Q: The target is a PPC domain-containing protein from Bacillota, possibly just one domain of it: MNGLGAADDVTVGVYFPATQEYKSNQFQGEYEIISLHGTLTTQEDQPYGHFHMSIGDQEGRVFGGHLNRAVISATCELVVTLLGGRVERRMDPEIGLNLMAFEA

The starting design is a 78-residue minibinder: NNSFLNAKPLRLSYASGKQSLTIEIKIGVIFVQLSRMKLLDVIDLLQELIAAIREDPNDHERLRRIFREFIARVEAQQ

This is the structural model for those sequences.
């Protein structure tokens, strides 16, 4: 899935694998959605979405991370490409993330 | 399995006040335009639609029902 648009309430996060800590950053006000990328997979037969977003302010500064929340303002455009097959997710306790699991 | 390639086009649309959502389902591709909505709520809807499309891409009554139920939830939050 790819997207672009505008948002006025955004929360994105960064995961620190070394400490397994997660930091969230919150942005209120008008921002451009420069990029939105992600995958729609499954985990234990449930939908699992994984998305990263980049936003820009009026001064051309860029912020981003793992998408937790976005409220669309003016408009947002998304394109979803449907591929054959299914990809499951499984928790990797060493990394502390739900990773794609490919069958042998 | 290329069952998506046999799907007939379907357009789902909603507008109320400043909010809008348009979803166009074509052969292997979904186009979305939205305004004044929570992005992750729309993504959750897309996941429901994709699951239904994978089962039967031409069951448009089911796709419309999923969409109507989502819109009812949106309107209940206003």
């Amino acid at each position: 899935m790819n997207g672009l648009g505008a948002a006025d309430d955004v929360t994105v996060g960064v995961y620190f694998p070394a400490t397994q800590e997660y930091k969230s950053n919150q942005f209120q006000g008008e921002y451009e959605i420069i990029s939105l990328h992600g995958t729609l997979t499954t985990q234990e037969d449930q939908p699992y979405g994984h998305f990263h977003m980049s936003i820009g302010d009026q001064e051309g500064r860029v912020f981003g991370g793992h998408l937790n929340r976005a409220v669309i303002s003016a408009t947002c455009e998304l394109v979803v490409t449907l591929l054959g097959g299914r990809v499951e997710r499984r928790m990797d306790p060493e990394i502390g993330l739900n990773l794609m699991a490919f069958e042998a | 399995n290329n069952s998506f390639l046999n799907a007939k086009p379907l357009r789902l649309s909603y507008a109320s006040g400043k909010q809008s959502l348009t979803i166009e389902i074509k052969i292997g591709v979904i186009f979305v335009q939205l305004s004044r909505m929570k992005l992750l709520d729309v993504i959750d809807l897309l996941q429901e639609l994709i699951a239904a499309i994978r089962e039967d891409p031409n069951d448009h009554e089911r796709l419309r029902r999923i969409f109507r139920e989502f819109i009812a939830r949106v309107e209940a939050q206003q």

Where does it sit?

A: The binder's third strand pairs with the target's backbone from Ile72 to Leu82, while its first helix covers a largely hydrophobic patch including target Phe51 and Leu67. All structures and outcomes here are computed, with nothing measured in a lab.

Q: I'll call the best design so far the parent. Substituted residues are always the binder's, and their contacts the target's. In the first and third strands, Leu12 has no stable contact and Val29 grazes Val79 and Val80. Say whether L12I with V29T raises predicted binding.

A: It doesn't; predicted binding is flat, so the parent stays. Ile12 and Thr29 remain just as peripheral, which probably explains the tolerance.

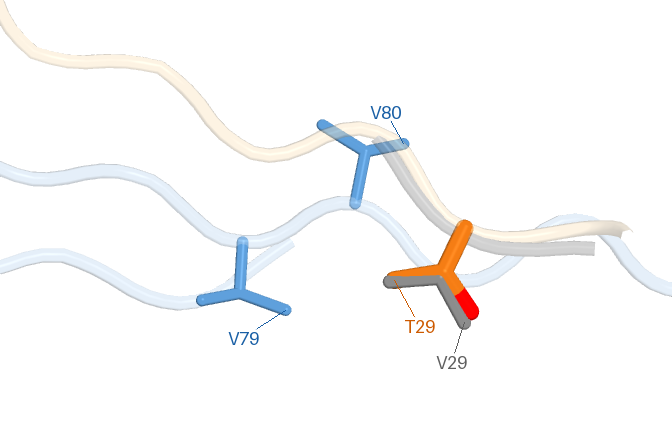
V29T beside target Val79 and Val80, with the old side chain gray, the new one orange and target residues blue. Here and below, any dashes link polar atoms that lie close in one sampled model; the discussion ignores those that don't recur across predictions.

Q: Strand residue Met37 shares a backbone hydrogen bond with Ile72. In the helix, Ile43 touches Met1 and Phe51, and Ile50 touches Leu82. What is your verdict on M37F, I43W and I50F?

A: Very unfavourable; predicted binding drops sharply. The binder cannot be placed reliably. Larger rings may crowd the helix face, but no substitution is isolated.

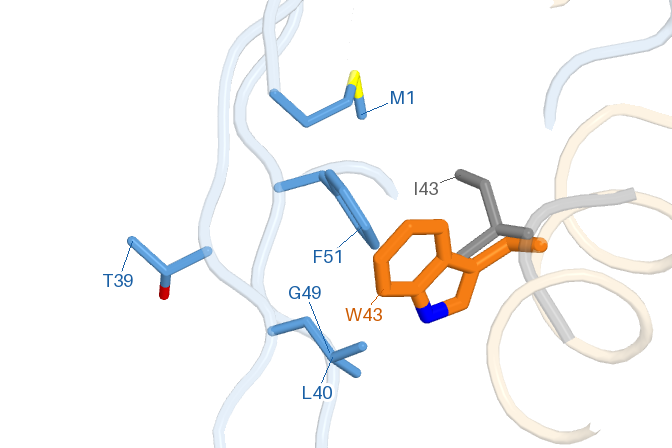
I43W among target Met1, Leu40 and Phe51.

Q: In the pairing strand, Val32 lies against Leu78 and bonds to its backbone, while Ser35 hydrogen-bonds to the backbone of Ser73 and Ala74. Should V32W with S35W raise or lower binding?

A: Lower it greatly, the predictions say. No dependable pose emerges, perhaps because tryptophan's bulk keeps the strands apart.

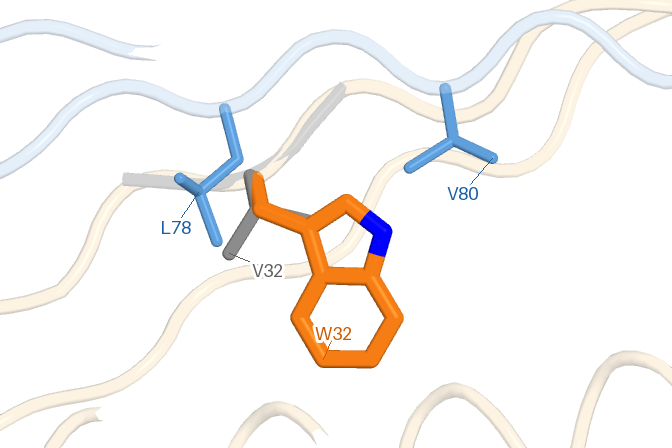
V32W beside target Leu78 and Val80.

Q: Loop residues Phe4 and Gly28 meet Leu82, and strand residue Leu34 nestles among Ile72, Cys76 and Leu78. Do F4E, G28R and L34I strengthen binding?

A: No, modelled binding weakens. Arg28 and Ile34 keep the old contacts, but Glu4 disengages and binder Ser35 loses its bond to Ser73. A charged side chain may be a poor partner for hydrophobic Leu82.

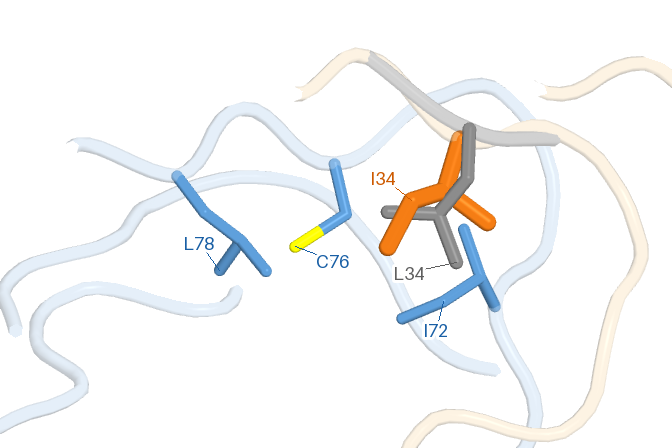
L34I with target Ile72, Cys76 and Leu78.

Q: Strand residue Ile30 meets Val80 and Leu82. In the helix, Leu39 sits among Leu36, Leu67, Ala70, Ile72 and Leu78, and Gln47 touches target Leu40 and Pro47. Is binding lost with I30V, L39H and Q47R?

A: Yes, predicted binding declines. The binder shifts, and although Val30 keeps its contacts, His39 only grazes Val71 and Arg47 skims Pro47 and Gly49. Polar histidine probably suits that hydrophobic pocket poorly.

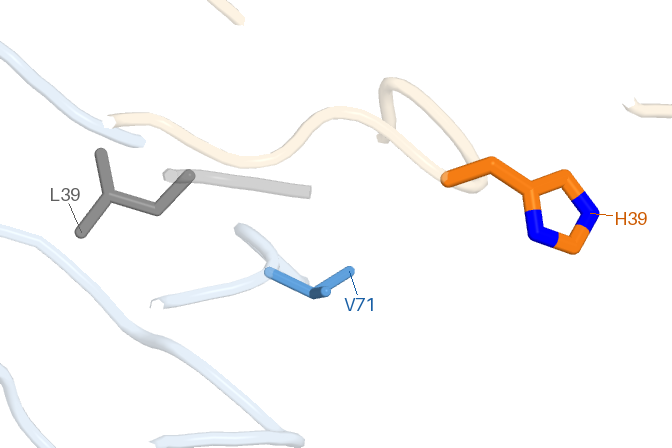
L39H near target Val71, with the old binder overlaid on the new pose.

Q: Terminal Asn1 brushes Gly84, loop residue Lys38 lies near the similarly charged Arg69, and binder Leu40, in the helix, touches Leu67 and Asn68. Would N1L, K38R and L40Y help or hurt?

A: They are predicted to hurt. Leu1 and Arg38 make only glancing contacts, while Tyr40 adds Phe51, Arg69 and a hydrogen bond to Leu67's backbone. These contacts don't explain the decline.

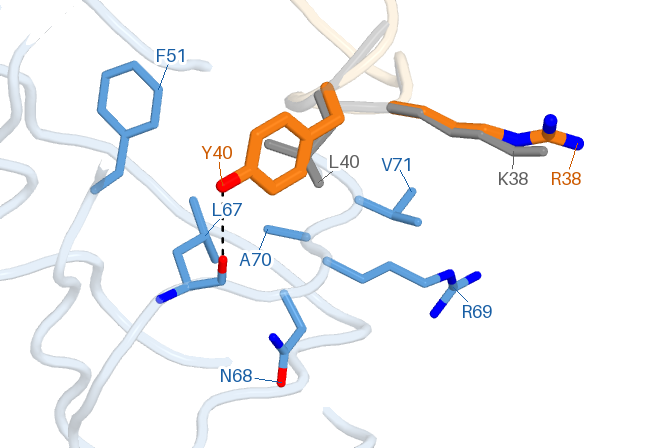
L40Y and K38R with target Phe51, Leu67, Arg69 and Val71.

Q: Val29 grazes the target strand, binder Leu40 touches Leu67 and Asn68, and helix residue Ala51 has no lasting contact. Say whether V29T, L40F and A51R raise binding.

A: They do in the prediction, and this variant becomes the parent. Phe40 additionally reaches Phe51 and Arg69, and Arg51 hydrogen-bonds to Asp45's backbone. Binder Lys38 no longer sits close to Arg69, though Leu39 loses Leu36. Thr29 remains peripheral and appeared in a neutral variant, so the helix substitutions are likelier contributors.

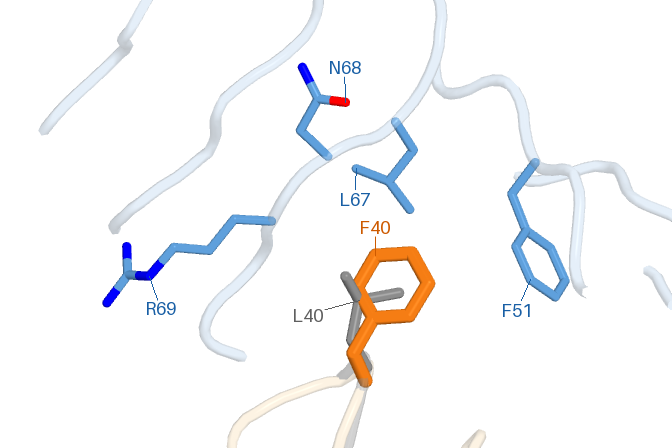
L40F with target Phe51, Leu67, Asn68 and Arg69.

Q: Along the strand, Val32 pairs with Leu78, and Arg36 with Ile72 and Ser73. What verdict would you give V32W with R36M?

A: Strongly unfavourable for predicted binding, and the binder's placement becomes uncertain. Both variants containing Trp32 behave this way, suggesting limited room there, though it never appears alone.

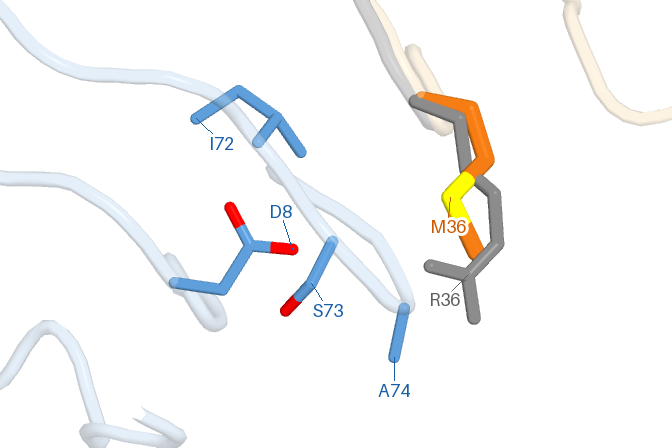
R36M near target Asp8, Ile72 and Ser73.

Q: Leu34 contacts Ile72, Cys76 and Leu78, Phe40 covers the Phe51 patch, and Gln47 meets target Leu40 and Pro47. Relative to the parent, would L34F, F40M and Q47H raise or lower binding?

A: Neither; expected binding is about unchanged. Phe34 and His47 keep the same partners. Met40 gives up Phe51 and Arg69, perhaps offset by fuller packing of binder Leu39 and a salt bridge from Arg51 to target Asp45.

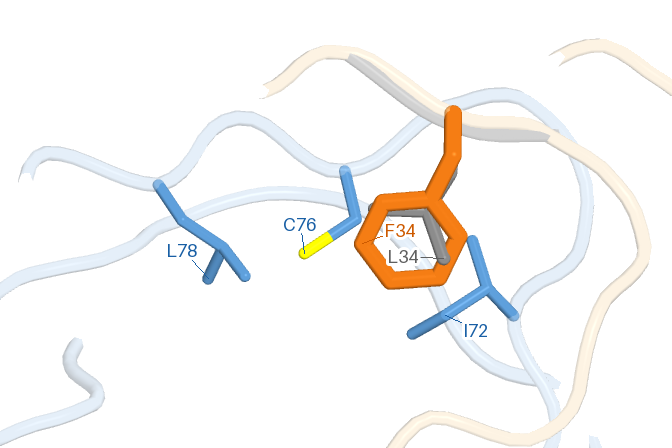
L34F among target Ile72, Cys76 and Leu78.

Q: Ile25, in the second strand, has no stable target contact, and Met37 bonds to Ile72 through its backbone. Do I25F and M37F strengthen binding?

A: Yes, predicted binding strengthens, making this the parent. Neither ring adds a target contact, but binder Ile30 now rests against Val80 and Arg36 forms a salt bridge with Asp8, while Leu39 loses Leu78. Altered packing within the binder may adjust how its strand sits.

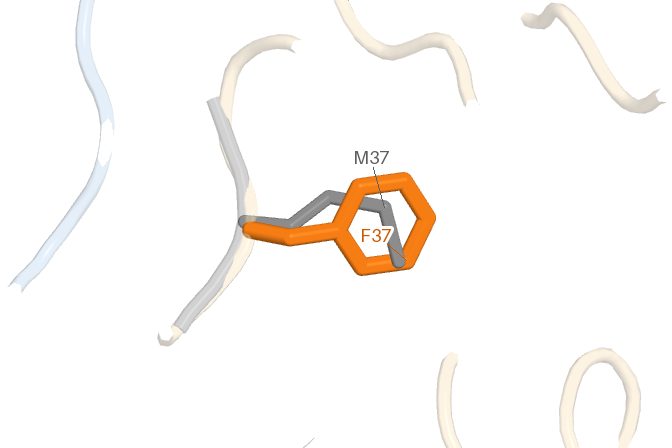
M37F, with no target residue near enough to draw.

Q: Strand residue Gln33 skims Thr75 and Cys76, Leu39 touches Ala70 and Ile72, and helix residue Arg54 bonds to Leu83's backbone. Is binding lost with Q33I, L39F and R54Y?

A: No, it's predicted to be preserved. Ile33 stays marginal and Tyr54 keeps the bond. Phe39 trades Ile72 for Met1, Leu36, Phe51, Leu67 and Leu78, while binder Ile30 loses its Val80 packing. The pocket apparently accepts a larger hydrophobe.

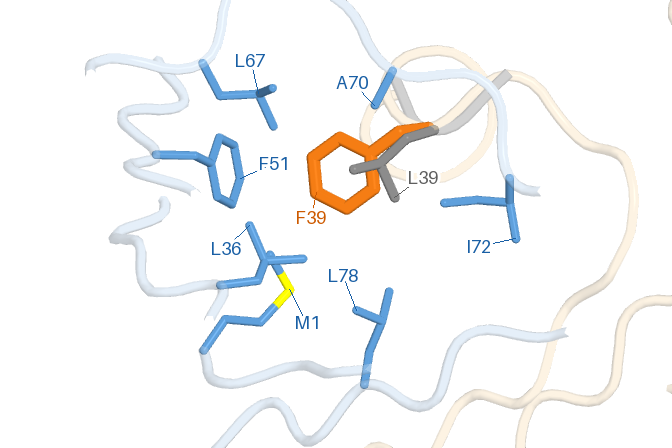
L39F among target Met1, Leu36, Phe51, Leu67 and Leu78.

Q: Gly28 and Arg54 bond to the backbone of Leu82 and Leu83 respectively. Would G28S with R54E help or hurt?

A: Neither, really, as modelled. Ser28 keeps its backbone bond, and Glu54 swaps Leu83 for a salt bridge with Arg86. That target arginine also lies near binder Arg51, so repulsion may cancel any benefit.

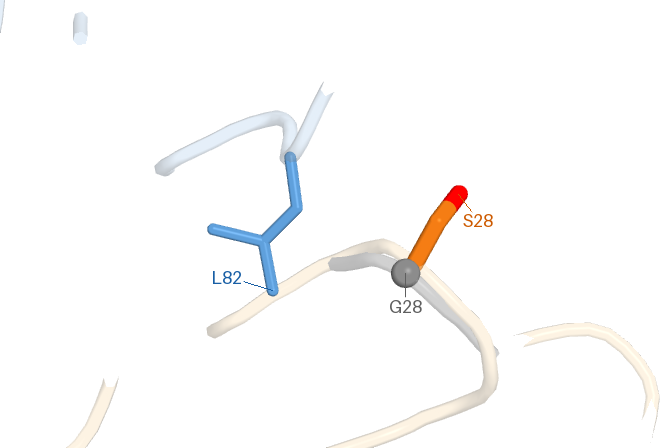
G28S beside target Leu82.

Q: Lys38 now brushes Ala70 and Val71, and Leu39 touches Ala70 and Ile72. Say whether K38E with L39F raises binding.

A: It doesn't; computed binding is flat. Glu38 forms a salt bridge with Arg69, and Phe39 again reaches across the pocket. The contacts leave the lack of gain unexplained.

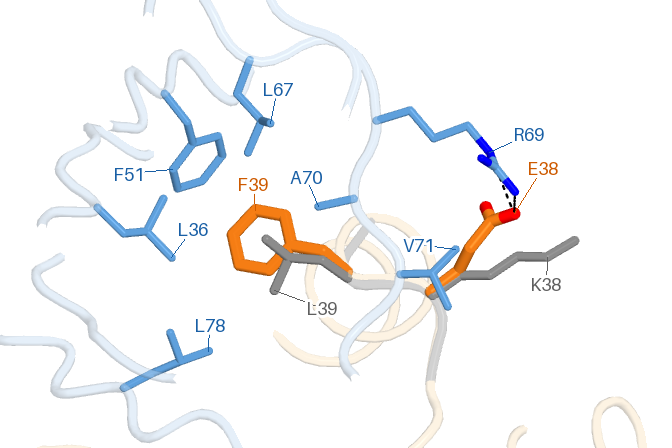
L39F and K38E with target Leu36, Phe51, Leu67 and Arg69.

Q: Ser13 and Ser16, in the first strand, lack lasting contacts, and Phe37 pairs with Ile72. What is the verdict on S13P, S16R and F37M?

A: Neutral; predicted binding holds. Pro13 and Arg16 stay off the interface, and Met37 keeps the backbone bond. The ring at 37 thus seems dispensable, hinting that Phe25 contributes to the earlier gain.

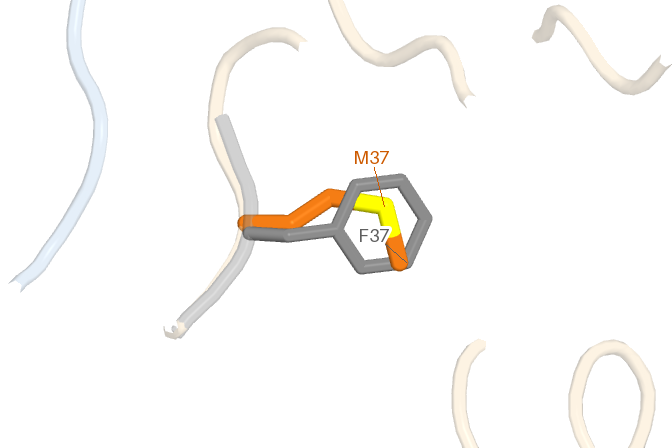
F37M, with no target residue within drawing range.

Q: Ser35 bonds to Ser73 and Ala74, Arg36 to Asp8, Ile72 and Ser73, and Phe37 to Ile72. Should S35L, R36M and F37W raise or lower binding?

A: Lower it steeply, by prediction. Trp37 keeps its backbone bond, but Leu35 merely leans on Thr75 and Met36 on Ser73. Losing the hydrogen bonds and salt bridge at this end of the strand is a plausible cause.

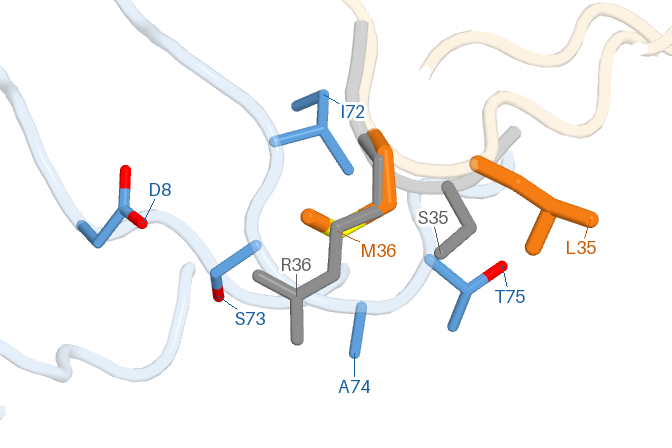
R36M and S35L with target Asp8, Ser73, Ala74 and Thr75.

Q: Phe4 lies over Leu82, Leu83 and Gly84, and Arg54 bonds to Leu83. Do F4V and R54N strengthen binding?

A: No, predicted binding stays about the same. Val4 retains only Leu82, and Asn54 has no stable partner. A small hydrophobe at 4 seems sufficient, and the bond from 54 optional.

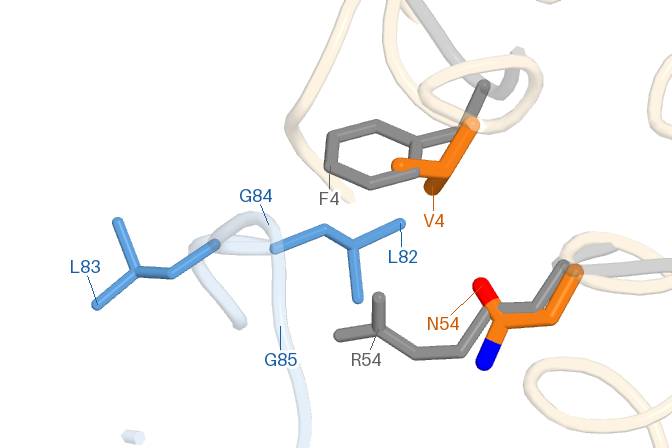
F4V and R54N beside target Leu82, Leu83, Gly84 and Gly85.

Q: Loop residue Asn2 skims Gly84 and Gly85, helix residue Leu46 grazes Leu78 and Val80, and Gln47 meets target Leu40 and Pro47. Is binding lost with N2Y, L46Y and Q47Y?

A: Yes, modelled binding declines. Tyr2 contacts Gly84, Tyr46 reaches target Leu40, Val80 and Leu82, and Tyr47 adds bonds to the backbone of Thr41 and Tyr48. However, binder Ile30, Leu39 and Arg54 lose contacts, so the added bulk may disturb the wider fit.

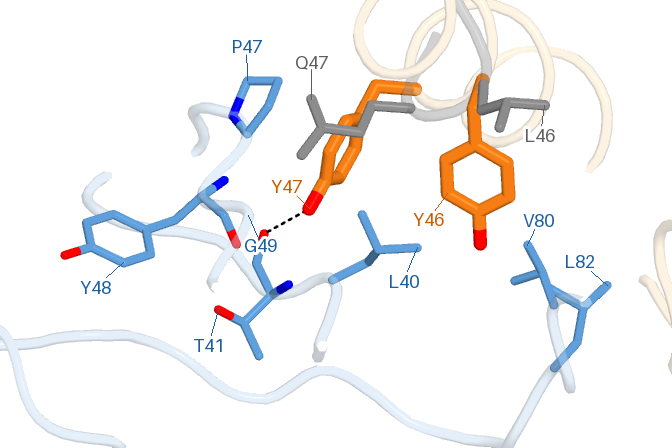
Q47Y and L46Y with target Leu40, Thr41, Pro47, Tyr48 and Val80.

Q: Which design comes out best?

A: The one carrying V29T, L40F and A51R, followed by I25F and M37F. It has a confidently modelled interface and is predicted to bind far better than the start: NNSFLNAKPLRLSYASGKQSLTIEFKIGTIFVQLSRFKLFDVIDLLQELIRAIREDPNDHERLRRIFREFIARVEAQQ

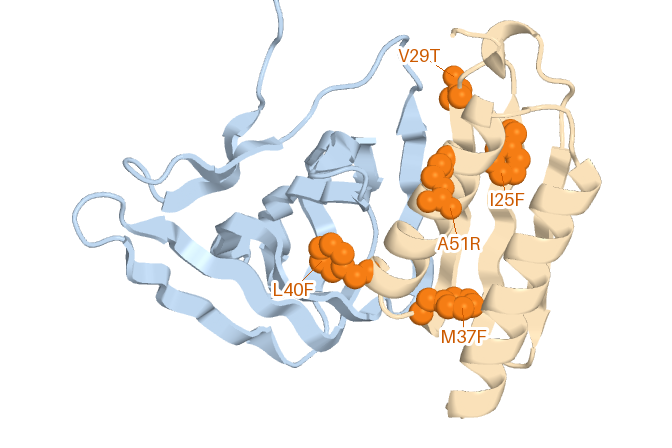
The final complex, with the target pale blue, the binder pale orange and side chains that differ from the start as orange spheres.

Q: What does this target want from a binder?

A: The predictions favour a strand, binder positions 30 to 37, paired with the target's backbone. It carries hydrophobes at 30, 31, 32 and 34, with a compact one at 32. At its polar end, Ser35 bonds to the target's backbone and Arg36 reaches target Asp8.

On the binder's helix, they favour leucine or phenylalanine at 39 and a nonpolar side chain such as phenylalanine at 40, with Ile43 and Ile50 retained and Arg51 facing target Asp45. A hydrophobe at binder position 4 covers target Leu82, Phe25 may help indirectly, and position 54 is permissive.

Because substitutions come in groups, the warnings are inferences: avoid tryptophan at 32 or 43, histidine at 39, glutamate at 4, tyrosines together at 46 and 47, and hydrophobic replacements for Ser35 and Arg36. Extra contacts alone do not reliably improve predicted binding.